Engineer: Which surface of this bacterial monooxygenase does the nanobody cover? Numbering runs sequentially along each chain, without an antibody scheme.

Target: MSTPAISADSKVAMVLMKSEEADATIDVLQVDQPDVKIVDRGPYWYLEHPSEIRVDMARVSQEMGGKDITIGQWLVVMTTFVGRAETDDNSFRVTSEMLELNDPVPAAAS

Starting nanobody: QLQLVESGGGLVQAGGSMRLSCAASGTIANYLMGWHRQAPGKQRELVAKIFLTKTEYDDSVKGRFTISRDNTKNTVYLQMNSLKVEDTAVYYCAAENIIRPDLVYWGQGTQVTVSS

The two are predicted to dock like this:
Amino acid sequence: MSTPAISADSKVAMVLMKSEEADATIDVLQVDQPDVKIVDRGPYWYLEHPSEIRVDMARVSQEMGGKDITIGQWLVVMTTFVGRAETDDNSFRVTSEMLELNDPVPAAAS
Amino acid sequence: QLQLVESGGGLVQAGGSMRLSCAASGTIANYLMGWHRQAPGKQRELVAKIFLTKTEYDDSVKGRFTISRDNTKNTVYLQMNSLKVEDTAVYYCAAENIIRPDLVYWGQGTQVTVSS
């Protein structure tokens, strides 16, 4: 049986150092996932959600006036997270779902 | 359990300088470190905070106070210049976990008294 987020403390979280990229990410999430809790901690944004936060680089780029943003550039500002992380060339996702031990693991560095 | 101990407070004349230190019992790398103060009869208020290379200051202290940290010594500093009587307060060091923001550790405080 998986170990999903079954307590008040089971959630996903993400910390973004304040930057043009982070601020754009905040604006994107306010539209795409309005139930993500967003807290201004001063030097950084703290984000949390019961189950999932997903950031699409195309959406961030659109919010930055069309500036190309790579996942690698975005990851520079993403300081840390709580949850199971998955990345590909265009997105970062953190989920609270703990898969069974034999389920796929987060994407390996590729 | 992170323990914080402030030092360096005391009596200083207005216009003077003072440096506060906050020694932590363990690594502070994953904490938002900050200084807060509480003047008599007032609520505790933020003075400055630091995480990695970024700092934030209350408007009343900008240009006069500088927060810094030394991760190898697990110590945070507050350099206070051009001190004013209204800076008189008990100064507290705080460590807030960056991914568990409900986990906050406080020091016992150090008194700073600025005389005119």

Analyst: It covers a largely nonpolar patch of strands, including target M17, Y44, Y46 and V82, and the neighbouring loop of R41, G42 and P43. The binder meets it with L32 in CDR1 and stretches of CDR2 (around position 51) and CDR3 (around 98). All structures and binding effects here are computed from modelled interfaces, not measured.

Engineer: What happens with the binder mutations K49Y and I98F?

Analyst: The modelled interface deteriorates sharply. In the parent sequence, the best design so far, binder K49 hydrogen-bonds to the target's R41 backbone, and binder I98 rests on target Y44 and T80. Aromatic replacements may be too bulky, but the variant has no reliable placement to inspect.

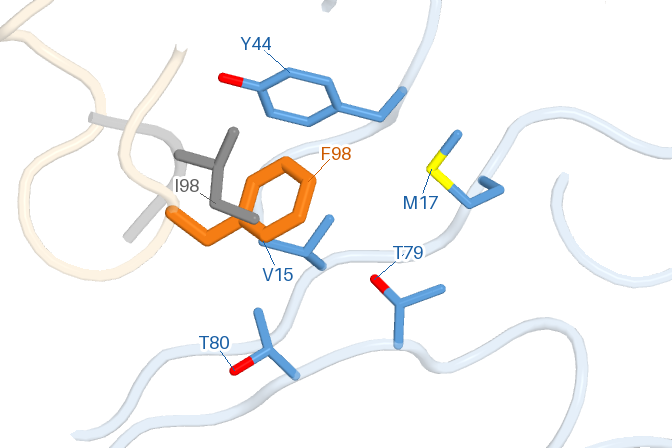
I98F near target Y44 and T80, with the old side chain gray, the new one orange and target residues blue. These views use one predicted model apiece and draw its polar contacts as dashes; the text goes by what most predictions agree on, which may be fewer bonds.

Engineer: And K49Y with I99W?

Analyst: The predicted effect is strongly negative. Binder I99, which touches target V82, becomes much larger, and the binding geometry turns uncertain. K49Y is a suspect in both steps, though neither isolates it.

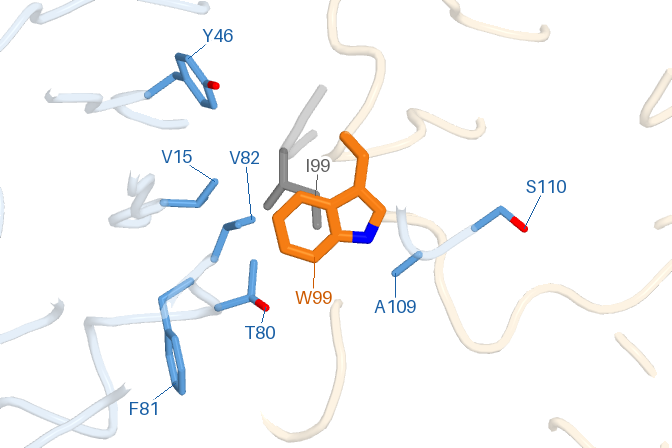
I99W near target Y46, T80 and V82.

Engineer: How about F51L with K54R?

Analyst: That variant is much less likely to bind, by the model. Binder F51 sits among target M17, P43, Y44 and T79, while binder K54 lies against the first two. Leucine may underfill the ring's space, but the new contacts are unresolved.

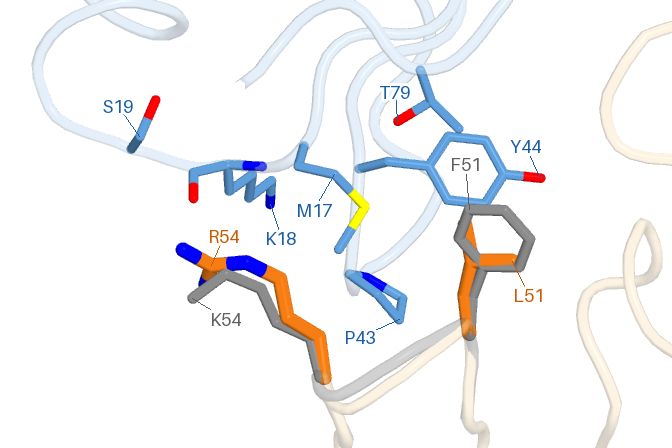
F51L and K54R laid onto the parent's pose, near target M17, K18, P43 and Y44.

Engineer: What do F51M and I99V do?

Analyst: Together they are predicted to be highly deleterious. Both remain hydrophobic, but they remove the ring beside target P43 and shorten the side chain on target V82. No convincing complex emerges, which suggests that shape matters as well.

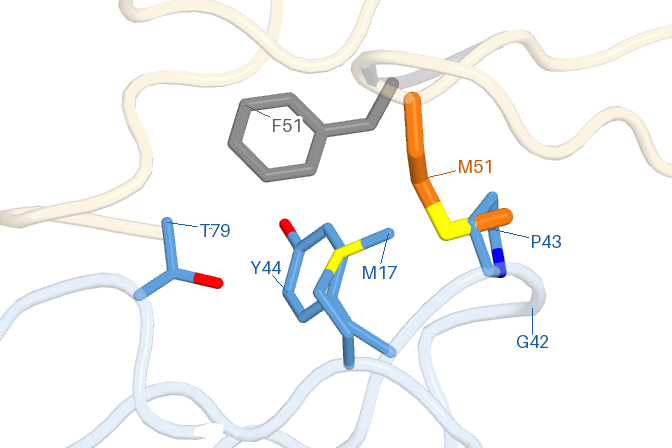
F51M superimposed on the parent's pose, beside target M17, P43 and Y44.

Engineer: Suppose the step is L32E with F51W.

Analyst: The modelled interface deteriorates greatly. Binder L32 normally leans on target R41, P43 and Y44. Glutamate could pair with the arginine, but burying its charge, or fitting tryptophan nearby, may be costly. Without a dependable pose, the cause stays open.

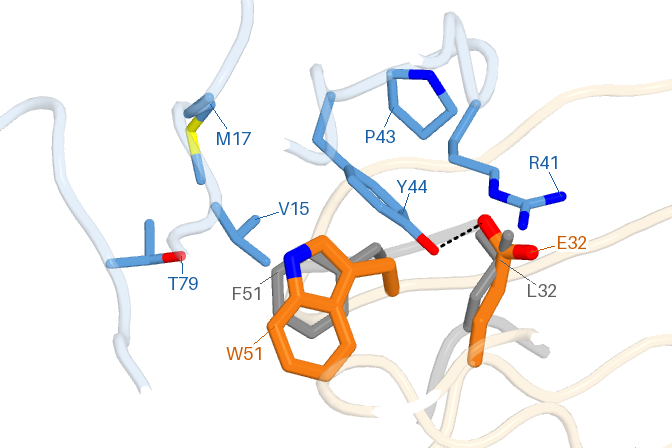
L32E and F51W near target M17, R41, P43 and Y44.

Engineer: What about L52D alone?

Analyst: The modelled interface improves, and this becomes the parent sequence. Aspartate touches target M17 as leucine does, so the local contact doesn't explain the gain. Elsewhere, binder I98 reaches target V15 and binder I99 reaches target A13 and M14, while binder L32 leaves target R41. The nanobody may settle a little differently.

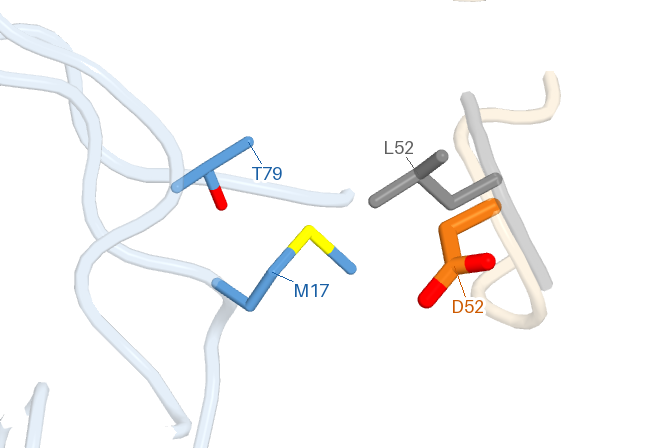
L52D beside target M17 and T79.

Engineer: And D52L with E56Y?

Analyst: The predicted effect is positive, and both are carried forward. Binder position 52 returns to leucine, still on target M17, leaving E56Y as the only difference from the start and the source of the advantage over it. The glutamate sits on target G42, near the like charge of target D40. Tyrosine covers both G42 and P43 of the target, plausibly exchanging repulsion for ring packing. Binder I98 also gains a backbone hydrogen bond to target Y44.

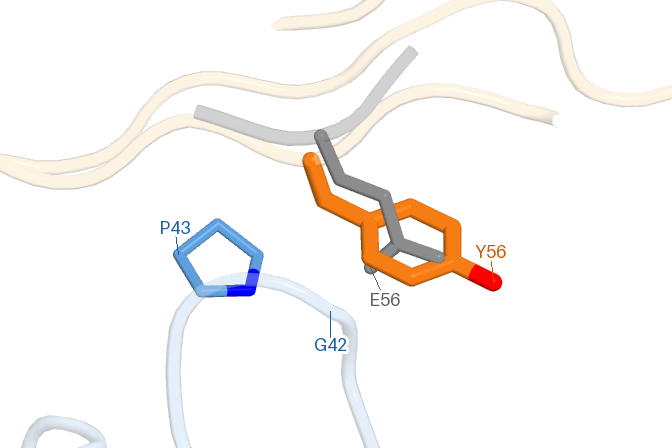
E56Y beside target G42 and P43.

Engineer: How do I98P and I99L fare?

Analyst: They are predicted to be strongly deleterious. The proline still touches target Y44, and the leucine adds target F81 to its neighbours, but their positions lose backbone hydrogen bonds to target Y44 and Y46, respectively. Proline lacks an amide hydrogen and restricts the backbone, so it may distort CDR3, though leucine could contribute.

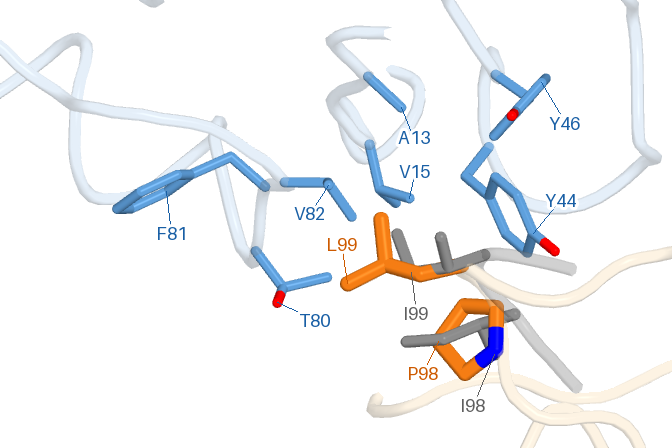
I98P and I99L near target Y44, Y46, F81 and V82.

Engineer: What follows from T55I with I98L?

Analyst: Binding becomes far less likely, by the model. Binder T55 only grazes target P43, whereas binder I98 both touches and hydrogen-bonds to target Y44. The variant cannot be placed with confidence; either mutation might alter the shape of its loop.

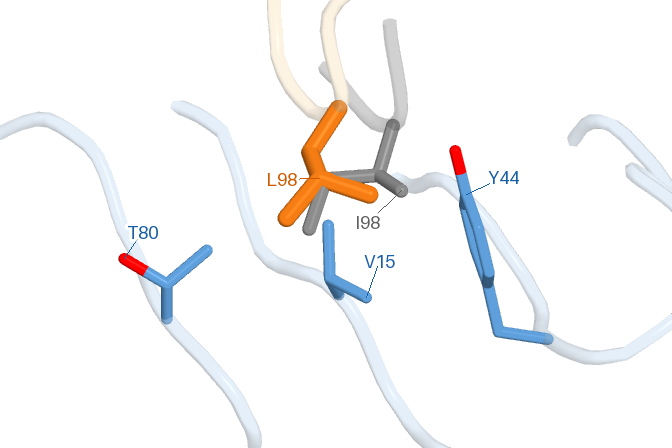
I98L near target V15, Y44 and T80.

Engineer: And F51N by itself?

Analyst: The predicted effect is large and negative, and here it belongs to one mutation. A small polar amide replaces the ring lying among target M17, P43, Y44 and T79, and no trustworthy pose remains. The likely reason is lost packing on this nonpolar surface.

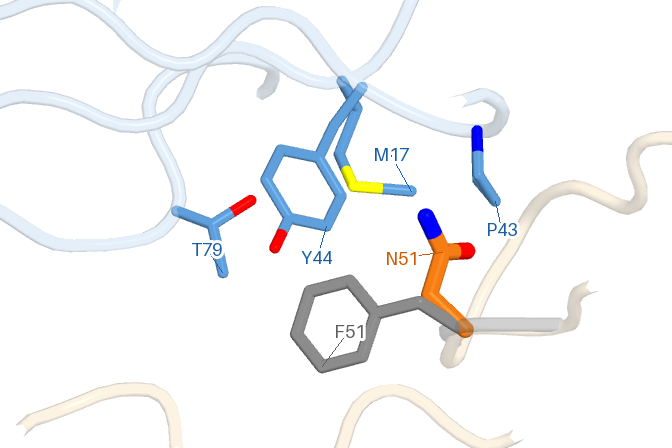
F51N overlaid on the parent's pose, among target M17, P43, Y44 and T79.

Engineer: What about I50L with K54L?

Analyst: The modelled interface deteriorates markedly. Binder position 50 has little target contact either way. Binder L54 still lies on target M17 and P43, but cannot make lysine's hydrogen bond to the target's K18 backbone. Binder F51 also loses target M17, and binder I99 loses its bond to target Y46, so the disturbance seems to spread.

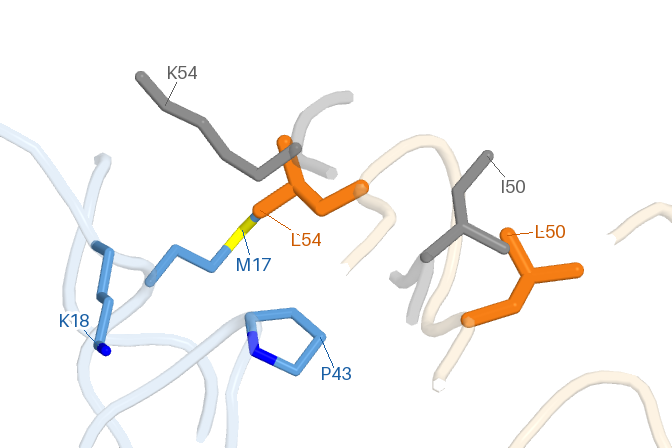
I50L and K54L with target M17, K18 and P43.

Engineer: Take L32A with F51V.

Analyst: That pair is predicted to be very deleterious. Alanine gives up target R41 and P43 and merely brushes Y44. Valine keeps target M17 and P43 but loses Y44 and T79. CDR3 gains some contacts while losing two backbone hydrogen bonds. The smaller side chains probably leave target Y44 poorly covered.

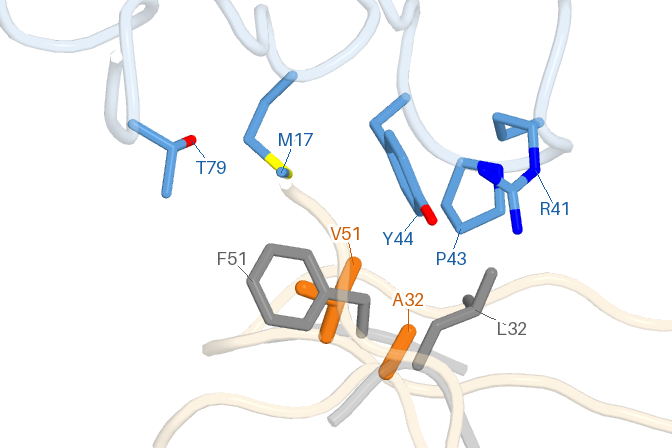
L32A and F51V near target M17, R41, P43 and Y44.

Engineer: And L32Y with K49F?

Analyst: By the model, this variant is much less likely to bind. Phenylalanine cannot reproduce lysine's hydrogen bond to the target's R41 backbone, and two new rings may crowd target P43. That is an inference, since the variant's placement is uncertain.

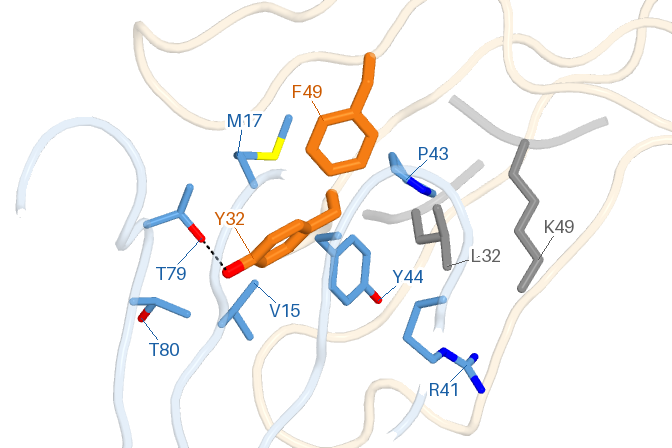
L32Y and K49F near target R41, P43 and Y44.

Engineer: What do K54N and P101A do?

Analyst: They are predicted to be beneficial, and both enter the parent sequence. Binder N54 keeps the packing on target M17 and P43 and the hydrogen bond to the target's K18 backbone, adding another to the P43 backbone. Binder position 101 skims target R41 before and after. Binder I98 gains a backbone bond to target R41, while binder I99 loses its bond to target Y46. The short amide may fit better, or alanine may relax CDR3; this step cannot separate them.

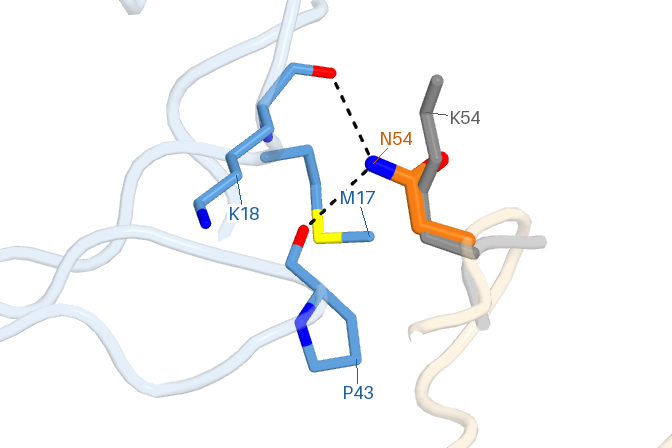
K54N beside target M17, K18 and P43.

Engineer: How about F51W with N97F?

Analyst: The modelled interface deteriorates substantially. Tryptophan keeps target P43 and Y44 but loses M17. Binder position 97 goes from glancing contact to a backbone hydrogen bond with target R41, and binder I99 regains its bond to target Y46. The extra bonds apparently fail to offset a poor fit of one or both rings.

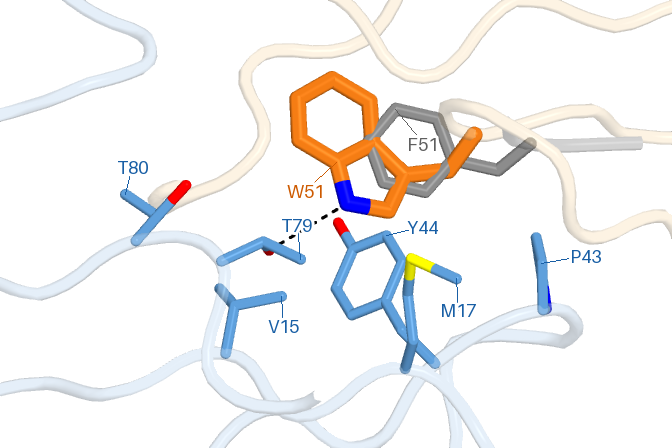
F51W near target M17, P43 and Y44.

Engineer: And N54S with I99H?

Analyst: The predicted effect is strongly negative. Serine may be too short to bridge the target's K18 and P43 backbones, and histidine is more polar than the isoleucine resting on target Y46 and V82. There is no reliable pose to check either idea against.

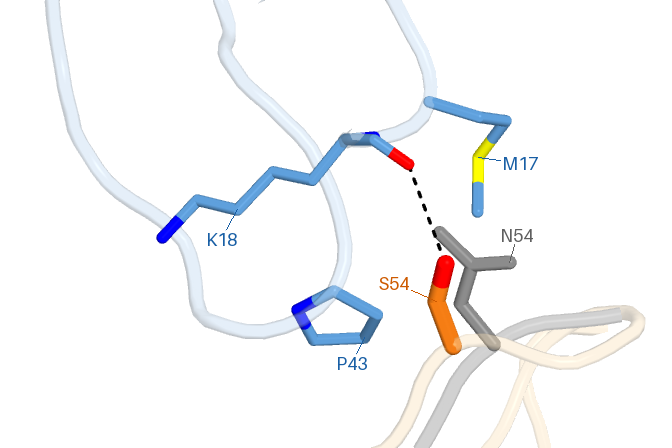
N54S beside target M17, K18 and P43.

Engineer: Which design ranks highest overall?

Analyst: The one carrying K54N, E56Y and P101A. Its interface is confidently modelled, and it is predicted to be far more likely to bind than the start.

Its sequence: QLQLVESGGGLVQAGGSMRLSCAASGTIANYLMGWHRQAPGKQRELVAKIFLTNTYYDDSVKGRFTISRDNTKNTVYLQMNSLKVEDTAVYYCAAENIIRADLVYWGQGTQVTVSS

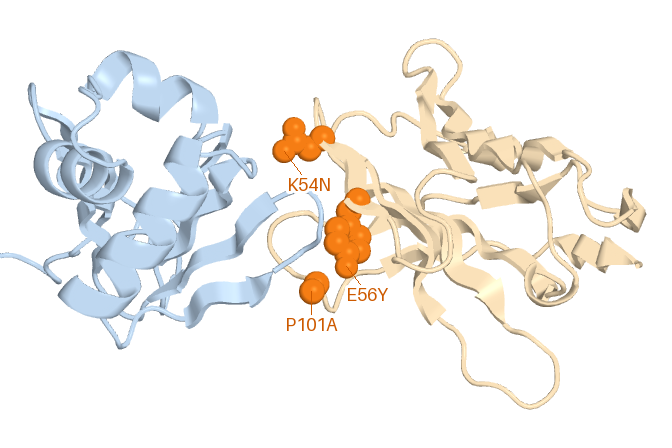
The whole complex, with the target pale blue, the binder pale orange and binder N54, Y56 and A101 as orange spheres.

Engineer: So what does this target want from a binder?

Analyst: The predictions favor closely fitted nonpolar side chains around target M17, P43 and Y44, supplied by binder F51, L32, L52 and I98, with binder I99 on target Y46 and V82. The evidence is most direct for F51, while position 52 also accepts aspartate. Along the target's loops, they favor hydrogen bonds to the backbone from binder K49 and N54, and a neutral aromatic, binder Y56, over target G42 and P43.

They argue against glutamate at binder position 56, near target D40, and a small polar residue at binder position 51. Less certainly, because those mutations come in pairs, they also disfavor rings at binder position 49, resizing 32 or 51, and replacing the isoleucines at 98 and 99.